A binder for this site on YtxJ, a bacillithiol system redox-active protein from Anoxybacillus, faces a mixed surface. Greasy leucine, phenylalanine and alanine side chains lie among glutamates and glutamines on helices and neighboring loops. Covering the first group is favorable, but stripping water from the second has a cost unless the binder supplies new partners.

Target sequence: MEKVETIEQFEQIFLSHRPFLFMKHSLTCPISHRAWLEFERFTNDFPHIRAYYLHVQHARPLSQHIAEALQVKHESPQVLWVTEQGVKWHASHWNVTYEQMKKATMSAS

Starting nanobody: QLQLVESGGGLVQAGGSMRLSCAASRNVRLLGVGWHRQAPGKQRELVAKIEFGRIEYADSVKGRFTISRDNTKNTVYLQMNSLKVEDTAVYYCAARTFMDGKYYWGQGTQVTVSS

The two are predicted to dock like this:
Amino acid sequence: MEKVETIEQFEQIFLSHRPFLFMKHSLTCPISHRAWLEFERFTNDFPHIRAYYLHVQHARPLSQHIAEALQVKHESPQVLWVTEQGVKWHASHWNVTYEQMKKATMSAS
Amino acid sequence: QLQLVESGGGLVQAGGSMRLSCAASRNVRLLGVGWHRQAPGKQRELVAKIEFGRIEYADSVKGRFTISRDNTKNTVYLQMNSLKVEDTAVYYCAARTFMDGKYYWGQGTQVTVSS
């Protein structure tokens, strides 16, 4: 998985690398720490799935841009499944789980 | 809901120029916006699109058509130069949001190129 810091980086990923998982990770939040462990475990088990993340404290303009462009309310922790057909799934807080990411990314549609 | 209104069509001689406009009800910077056209008896085809910083053109219009956007007016333009009779069609503005990927279409504007 790869860290994203700028709006330009995100836009290139969006245009050229769909589908992908994207995590908004808060460095100071215990709920986000648990969500990160779920995300890391999932991405280690499924390395063929493109996965990206930002640190909210370091990338607030990017985090705001993503919420506006994808029309998904900003939350942290938050994971989005971004596809050619749009954002097909997202989850926040305690709903960021290995099993939910597996369900979302393994769906045919 | 996203609304799109095309304008600028009409009659023009071959070799001439025309600019189409597409006014959107939402911020065009945050949309994928394109122009499509449909000639009589033919399928609708993509002419040009702009998504974030990426612009694409159909091969048949490269070098003659330019897509651009004015974020302050929420408007996307198609500048058409060196027009040919084969460019005669109804031109549609189309846009999609990145959330659901759903396409929204304008009503279309007729462009007629006479020899």
């Amino acid at each position: 998985m790869e860290k994203v810091e700028t709006i330009e980086q995100f836009e290139q990923i969006f245009l050229s690398h769909r589908p992908f998982l994207f995590m908004k990770h808060s460095l100071t939040c215990p709920i986000s720490h648990r969500a990160w462990l779920e995300f890391e475990r999932f991405t280690n088990d499924f390395p063929h799935i493109r996965a990206y993340y930002l640190h909210v404290q370091h990338a607030r303009p990017l985090s705001q841009h993503i919420a506006e462009a994808l029309q998904v309310k900003h939350e942290s922790p938050q994971v989005l499944w971004v596809t050619e057909q749009g954002v097909k799934w997202h989850a926040s807080h305690w709903n960021v789980t290995y099993e939910q990411m597996k369900k979302a990314t393994m769906s045919a549609s | 809901q996203l609304q799109l209104v095309e304008s600028g069509g009409g009659l023009v001689q071959a070799g001439g120029s025309m600019r189409l406009s597409c006014a959107a009800s939402r911020n065009v910077r945050l949309l994928g916006v394109g122009w499509h056209r449909q000639a009589p008896g033919k399928q609708r085809e993509l002419v040009a699109k702009i998504e974030f910083g990426r612009i694409e053109y159909a091969d048949s219009v490269k070098g003659r058509f330019t897509i651009s956007r004015d974020n302050t007016k929420n408007t996307v333009y198609l500048q058409m130069n060196s027009l040919k009779v084969e460019d005669t069609a109804v031109y549609y503005c189309a846009a999609r949001t990145f959330m659901d990927g759903k396409y929204y279409w304008g009503q279309g504007t007729q462009v007629t190129v006479s020899s």

The structures and binding effects described here, however plausible, were computed rather than measured. Each design was made from the best one so far, called the parent, and compared with it. Residues are numbered sequentially along each chain, without an antibody numbering scheme.

## Design 1: Thr97 to Ser

Thr97, in the binder's CDR3 loop, only grazed the target's Gln71. Swapping it for Ser was predicted to be detrimental to binding. No reliable pose emerged, and so faint a contact does not explain the loss.

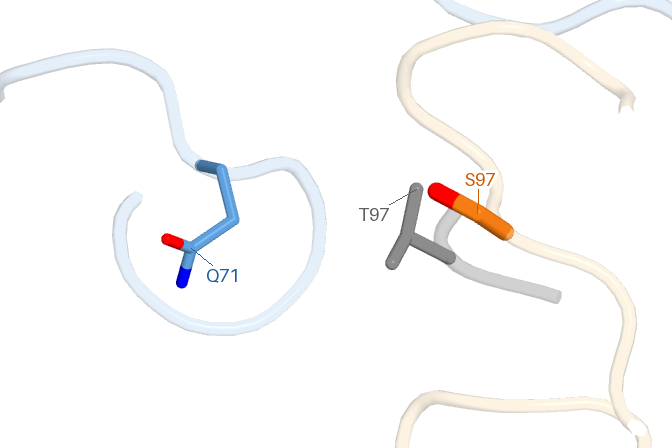
Thr97 to Ser near target Gln71, with the old side chain gray, the new one orange and target residues blue. Only one of the repeated predictions is pictured each time, with dashes for its possible hydrogen bonds; the description keeps to bonds found in a majority of the models.

## Design 2: Arg54 to Gly

Arg54 in CDR2 lay against target Leu15 and hydrogen-bonded to its backbone and to Ser16. With Gly here, affinity was expected to decrease. The complex was uncertain, but removing the side chain presumably forfeited those interactions.

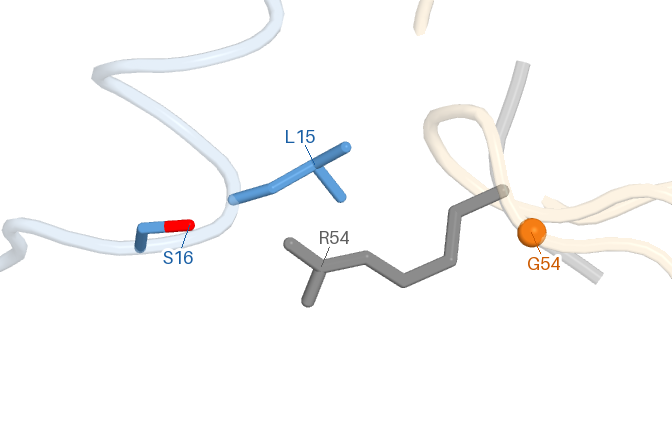
Arg54 to Gly beside target Leu15 and Ser16.

## Design 3: Leu30 to Tyr

Leu30 in CDR1 rested on Glu68 and Ala69 of a target helix. The binder carrying Tyr outperformed the parent in predicted binding and replaced it. Tyr30 kept both contacts, reached His65 and hydrogen-bonded to Glu68. Its ring probably covered more helix while its hydroxyl suited the acidic neighbor.

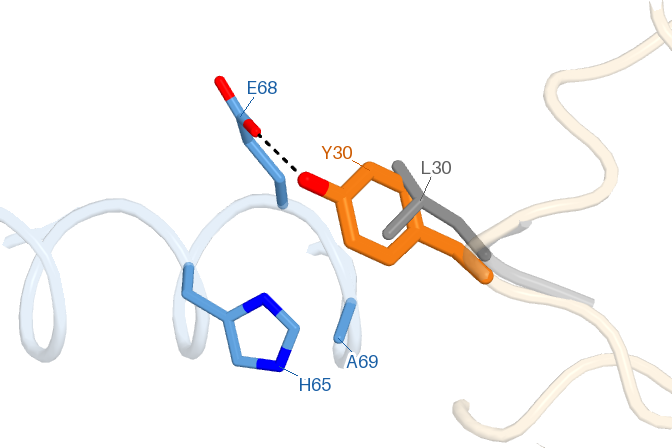
Leu30 to Tyr with target His65, Glu68 and Ala69.

## Design 4: Tyr30 to Asn

Asn replaced the new tyrosine spanning target His65, Glu68 and Ala69. The swap was predicted to be highly detrimental to binding. No dependable pose resulted; a small amide likely could not match the ring's coverage.

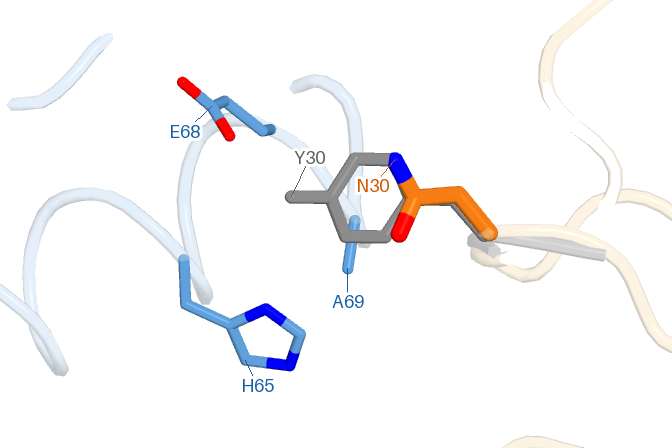
Tyr30 to Asn with target His65, Glu68 and Ala69.

## Design 5: Tyr30 to Arg

The same tyrosine, hydrogen-bonded to target Glu68, next became Arg. Affinity was expected to fall sharply. The binder's placement was unresolved, suggesting that a positive charge near Glu68 could not substitute for ring packing.

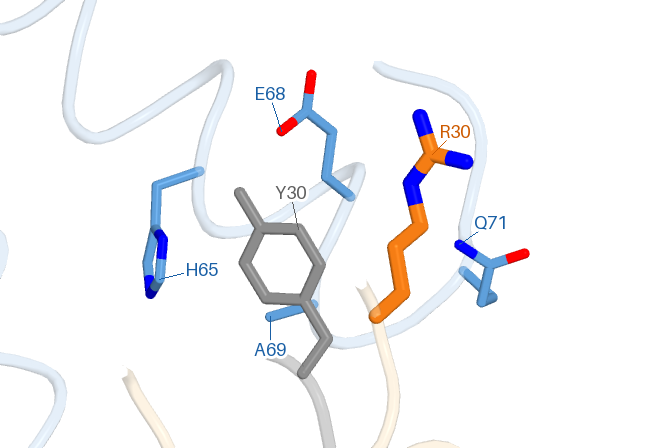
Tyr30 to Arg with target His65, Glu68, Ala69 and Gln71.

## Design 6: Phe52 to Tyr

Phe52 in CDR2 nestled among target Glu11, Phe14, Leu15 and Ala69. The Tyr variant fell far below the parent in predicted binding and lacked a convincing pose. Burying a hydroxyl in this largely greasy spot may have been costly.

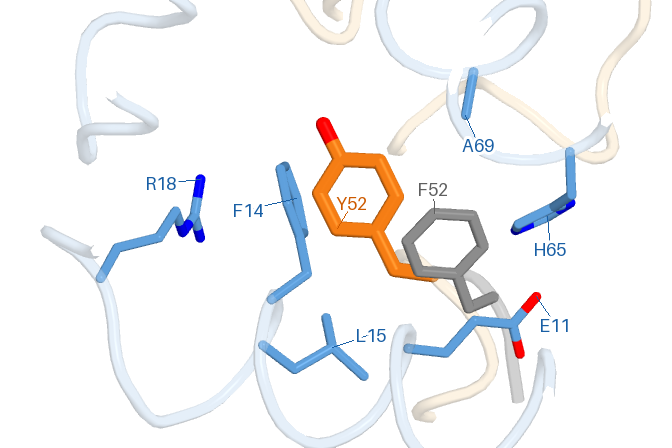
Phe52 to Tyr, overlaid on the parent's pose, among target Glu11, Phe14, Leu15 and Ala69.

## Design 7: Tyr30 to Val and Phe98 to Tyr

Tyr30 covered target His65, Glu68 and Ala69, while Phe98 in CDR3 leaned on target Phe14. Together, the swaps were predicted to harm binding severely. No trustworthy pose emerged. Losing the ring at position 30 is a plausible cause, but this design did not separate the two effects.

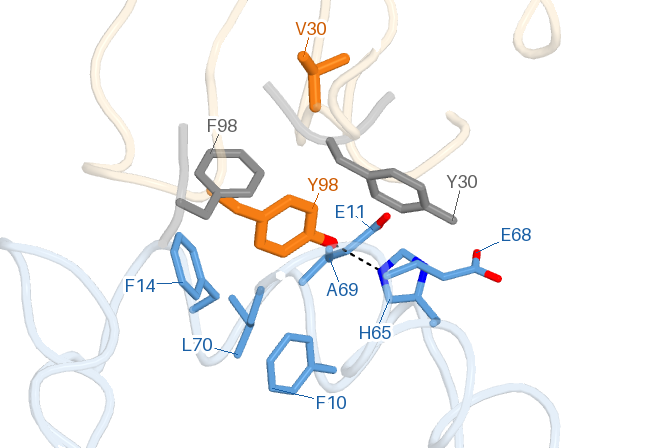
Tyr30 to Val and Phe98 to Tyr with target Phe14, His65, Glu68 and Ala69.

## Design 8: Phe52 to His

His replaced the phenyl ring lodged against target Glu11, Phe14, Leu15 and Ala69. Affinity was expected to drop steeply, and the complex was uncertain. As with Tyr, a more polar ring seemed poorly suited to this patch.

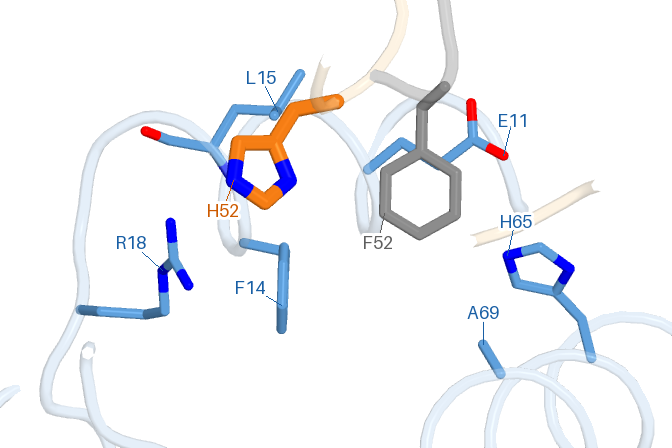
Phe52 to His, overlaid on the parent's pose, among target Glu11, Phe14, Leu15 and Ala69.

## Design 9: Tyr30 to Thr

Thr took the tyrosine's place against target His65, Glu68 and Ala69. This binder underperformed the parent in predicted binding. Thr30 still touched Glu68 and Ala69 but lost His65 and the hydrogen bond, probably for lack of reach. Among other shifts, binder Asn27 gained a hydrogen bond to Glu68, and binder Met99 lost its backbone hydrogen bond with target Val87.

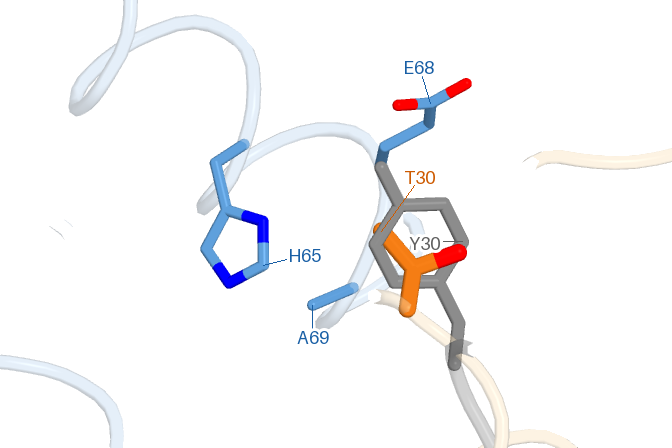
Tyr30 to Thr with target His65, Glu68 and Ala69.

## Design 10: Thr97 to Glu and Phe98 to Tyr

Thr97 brushed target Gln71, and Phe98 sat against target Phe14. The paired swaps were predicted to benefit binding, and both were carried forward. The new residues made much the same contacts, while Tyr30 lost its hydrogen bond to target Glu68. The contacts therefore do not explain the gain, and neither swap can take sole credit.

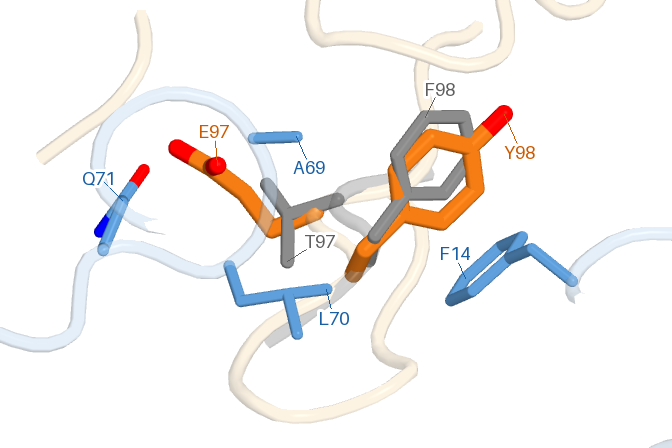
Thr97 to Glu and Phe98 to Tyr with target Phe14, Ala69, Leu70 and Gln71.

## Design 11: Glu97 to Phe

Glu97 only skimmed target Gln71 in the new parent. With Phe there, affinity was expected to decrease greatly. No clear pose was found; perhaps the bulky ring disturbed the shape of CDR3.

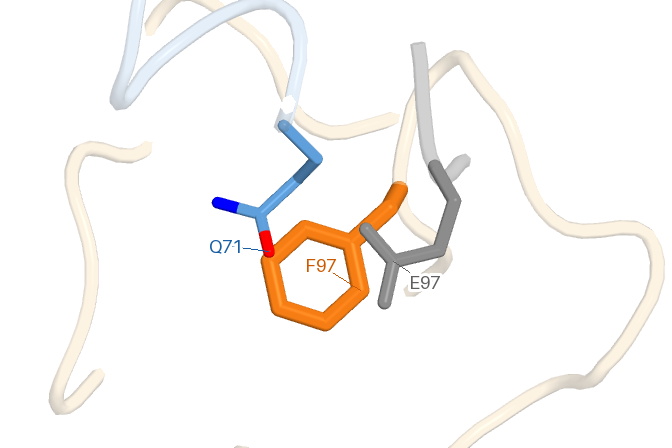
Glu97 to Phe near target Gln71.

## Design 12: Glu97 to Asp

Asp shortened the side chain beside target Gln71 by one carbon while keeping its charge. This binder trailed far behind the parent in predicted binding and could not be placed reliably. Negative charge alone was apparently insufficient.

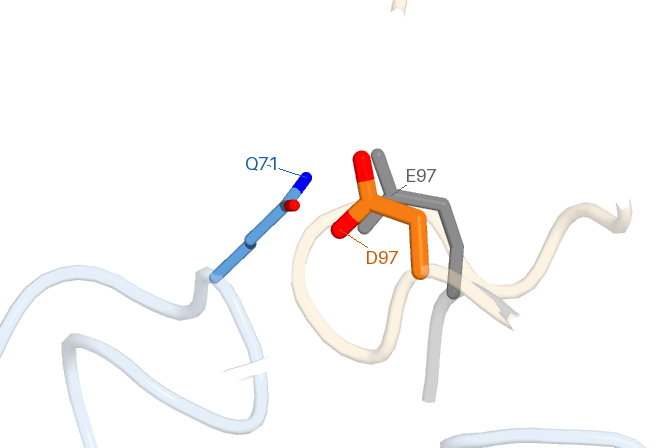
Glu97 to Asp, overlaid on the parent's pose, near target Gln71.

## Design 13: Tyr98 to Val

Tyr98 pressed against target Phe14. Swapping it for Val was predicted to be very damaging to binding. The pose was uncertain, but a short, branched side chain probably could not meet Phe14 as either aromatic ring had.

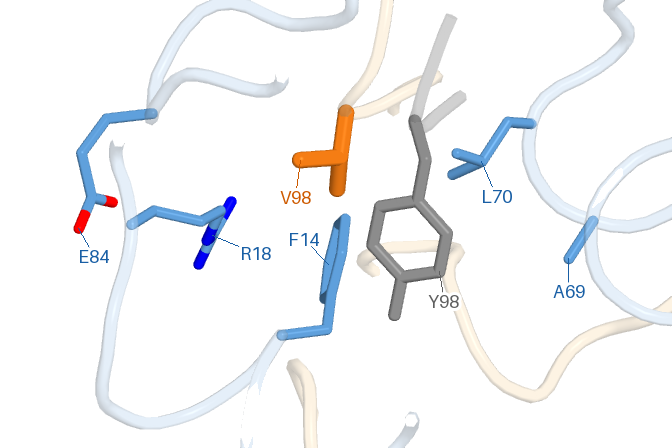
Tyr98 to Val with target Phe14, Arg18, Ala69, Leu70 and Glu84.

## Design 14: Glu97 to Tyr

Tyr replaced the glutamate that lightly touched target Gln71. Affinity was expected to plunge, and no credible pose emerged. The parallel with Phe suggested that this position accommodates large rings poorly.

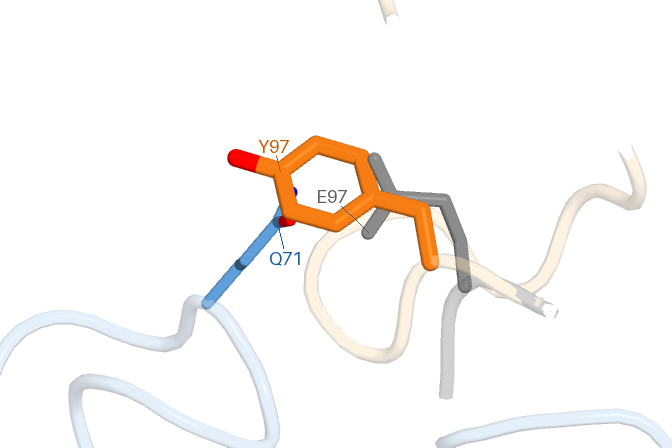
Glu97 to Tyr, overlaid on the parent's pose, near target Gln71.

## Design 15: Met99 to Arg

Met99 in CDR3 touched target Gln71 and shared a backbone-to-backbone hydrogen bond with Val87. The Arg variant beat the parent in predicted binding and took its place. Arg99 retained those interactions, lay along target Leu70 and Val72, and added a hydrogen bond to the Val87 backbone. Its long stem and hydrogen-donating tip likely suited this mix of greasy side chains and accessible backbone.

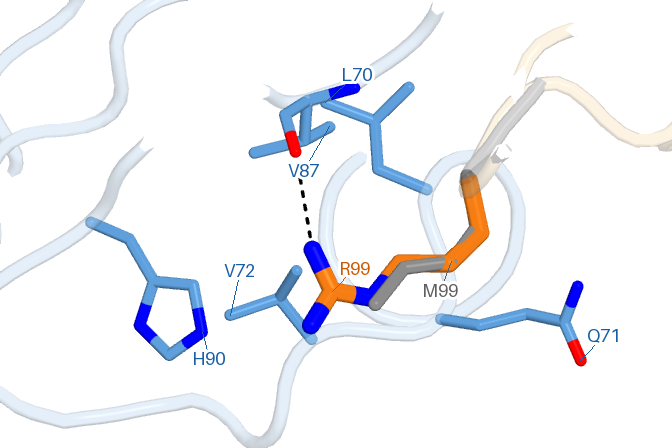
Met99 to Arg with target Leu70, Gln71, Val72, Val87 and His90.

## Design 16: Glu51 to Met

Glu51 in CDR2 rested against target Leu15. Replacing it with Met was predicted to be detrimental to binding. Met51 kept that contact, and Arg99 even gained interactions with target Gln71 and Val87, so the contacts leave the decline unexplained.

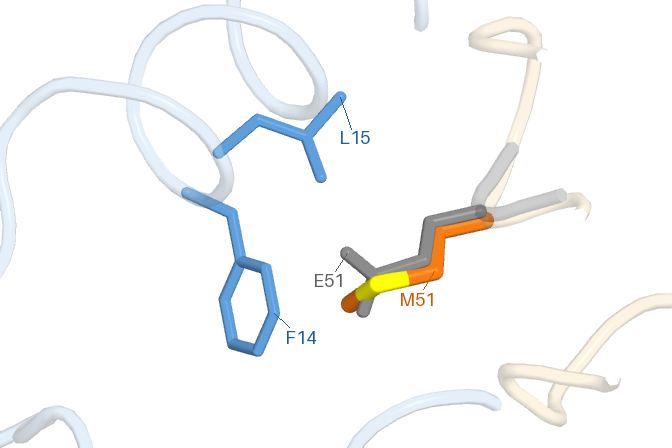
Glu51 to Met beside target Phe14 and Leu15.

## Design 17: Glu97 to Leu

In this parent, Glu97 hydrogen-bonded to target Gln71. With Leu instead, affinity was expected to stay about level, and the parent was retained. Leu97 made no lasting target contact; binder Arg26 also lost touch with Gln71, while Arg99 gained packing against target Val87. The charge and hydrogen bond thus seemed dispensable, and size and shape may matter more here.

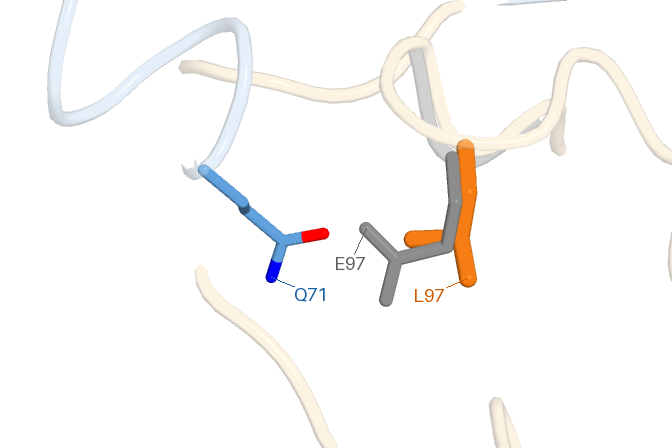
Glu97 to Leu near target Gln71.

## What this target wants

Design 15 was the best overall, with predicted binding far better than the start. It carried Leu30 to Tyr, Thr97 to Glu, Phe98 to Tyr and Met99 to Arg.

Final nanobody: QLQLVESGGGLVQAGGSMRLSCAASRNVRYLGVGWHRQAPGKQRELVAKIEFGRIEYADSVKGRFTISRDNTKNTVYLQMNSLKVEDTAVYYCAAREYRDGKYYWGQGTQVTVSS

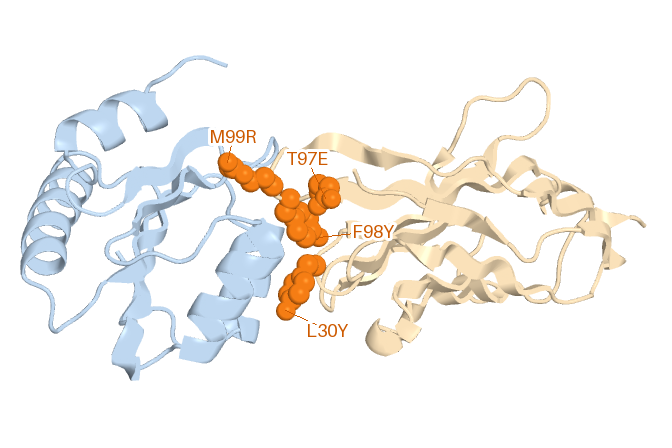
The final complex, with the target pale blue, the binder pale orange and side chains that differ from the start as orange spheres.

The predictions favor aromatic rings against the target's helices. Binder position 30 prefers Tyr across His65, Glu68 and Ala69, rather than a smaller residue or Arg. Position 52 calls for nonpolar Phe against Phe14, Leu15 and Ala69, with Tyr and His best avoided. Position 98 wants a ring against Phe14, where Val is a poor substitute.

Around those rings, the predictions favor long polar side chains: Arg54 at target Leu15 and Ser16, Arg99 reaching the target's Val87 backbone, and Glu over Met at position 51. In the confidently modelled final interface, binder Arg29 also forms a salt bridge with Glu11, and binder Arg96 hydrogen-bonds to the Glu84 backbone, though neither was varied. Position 97 deserves care despite its sparse contacts: the predictions favor a medium-sized Glu or Leu there, and disfavor Ser, Asp and bulky aromatic rings.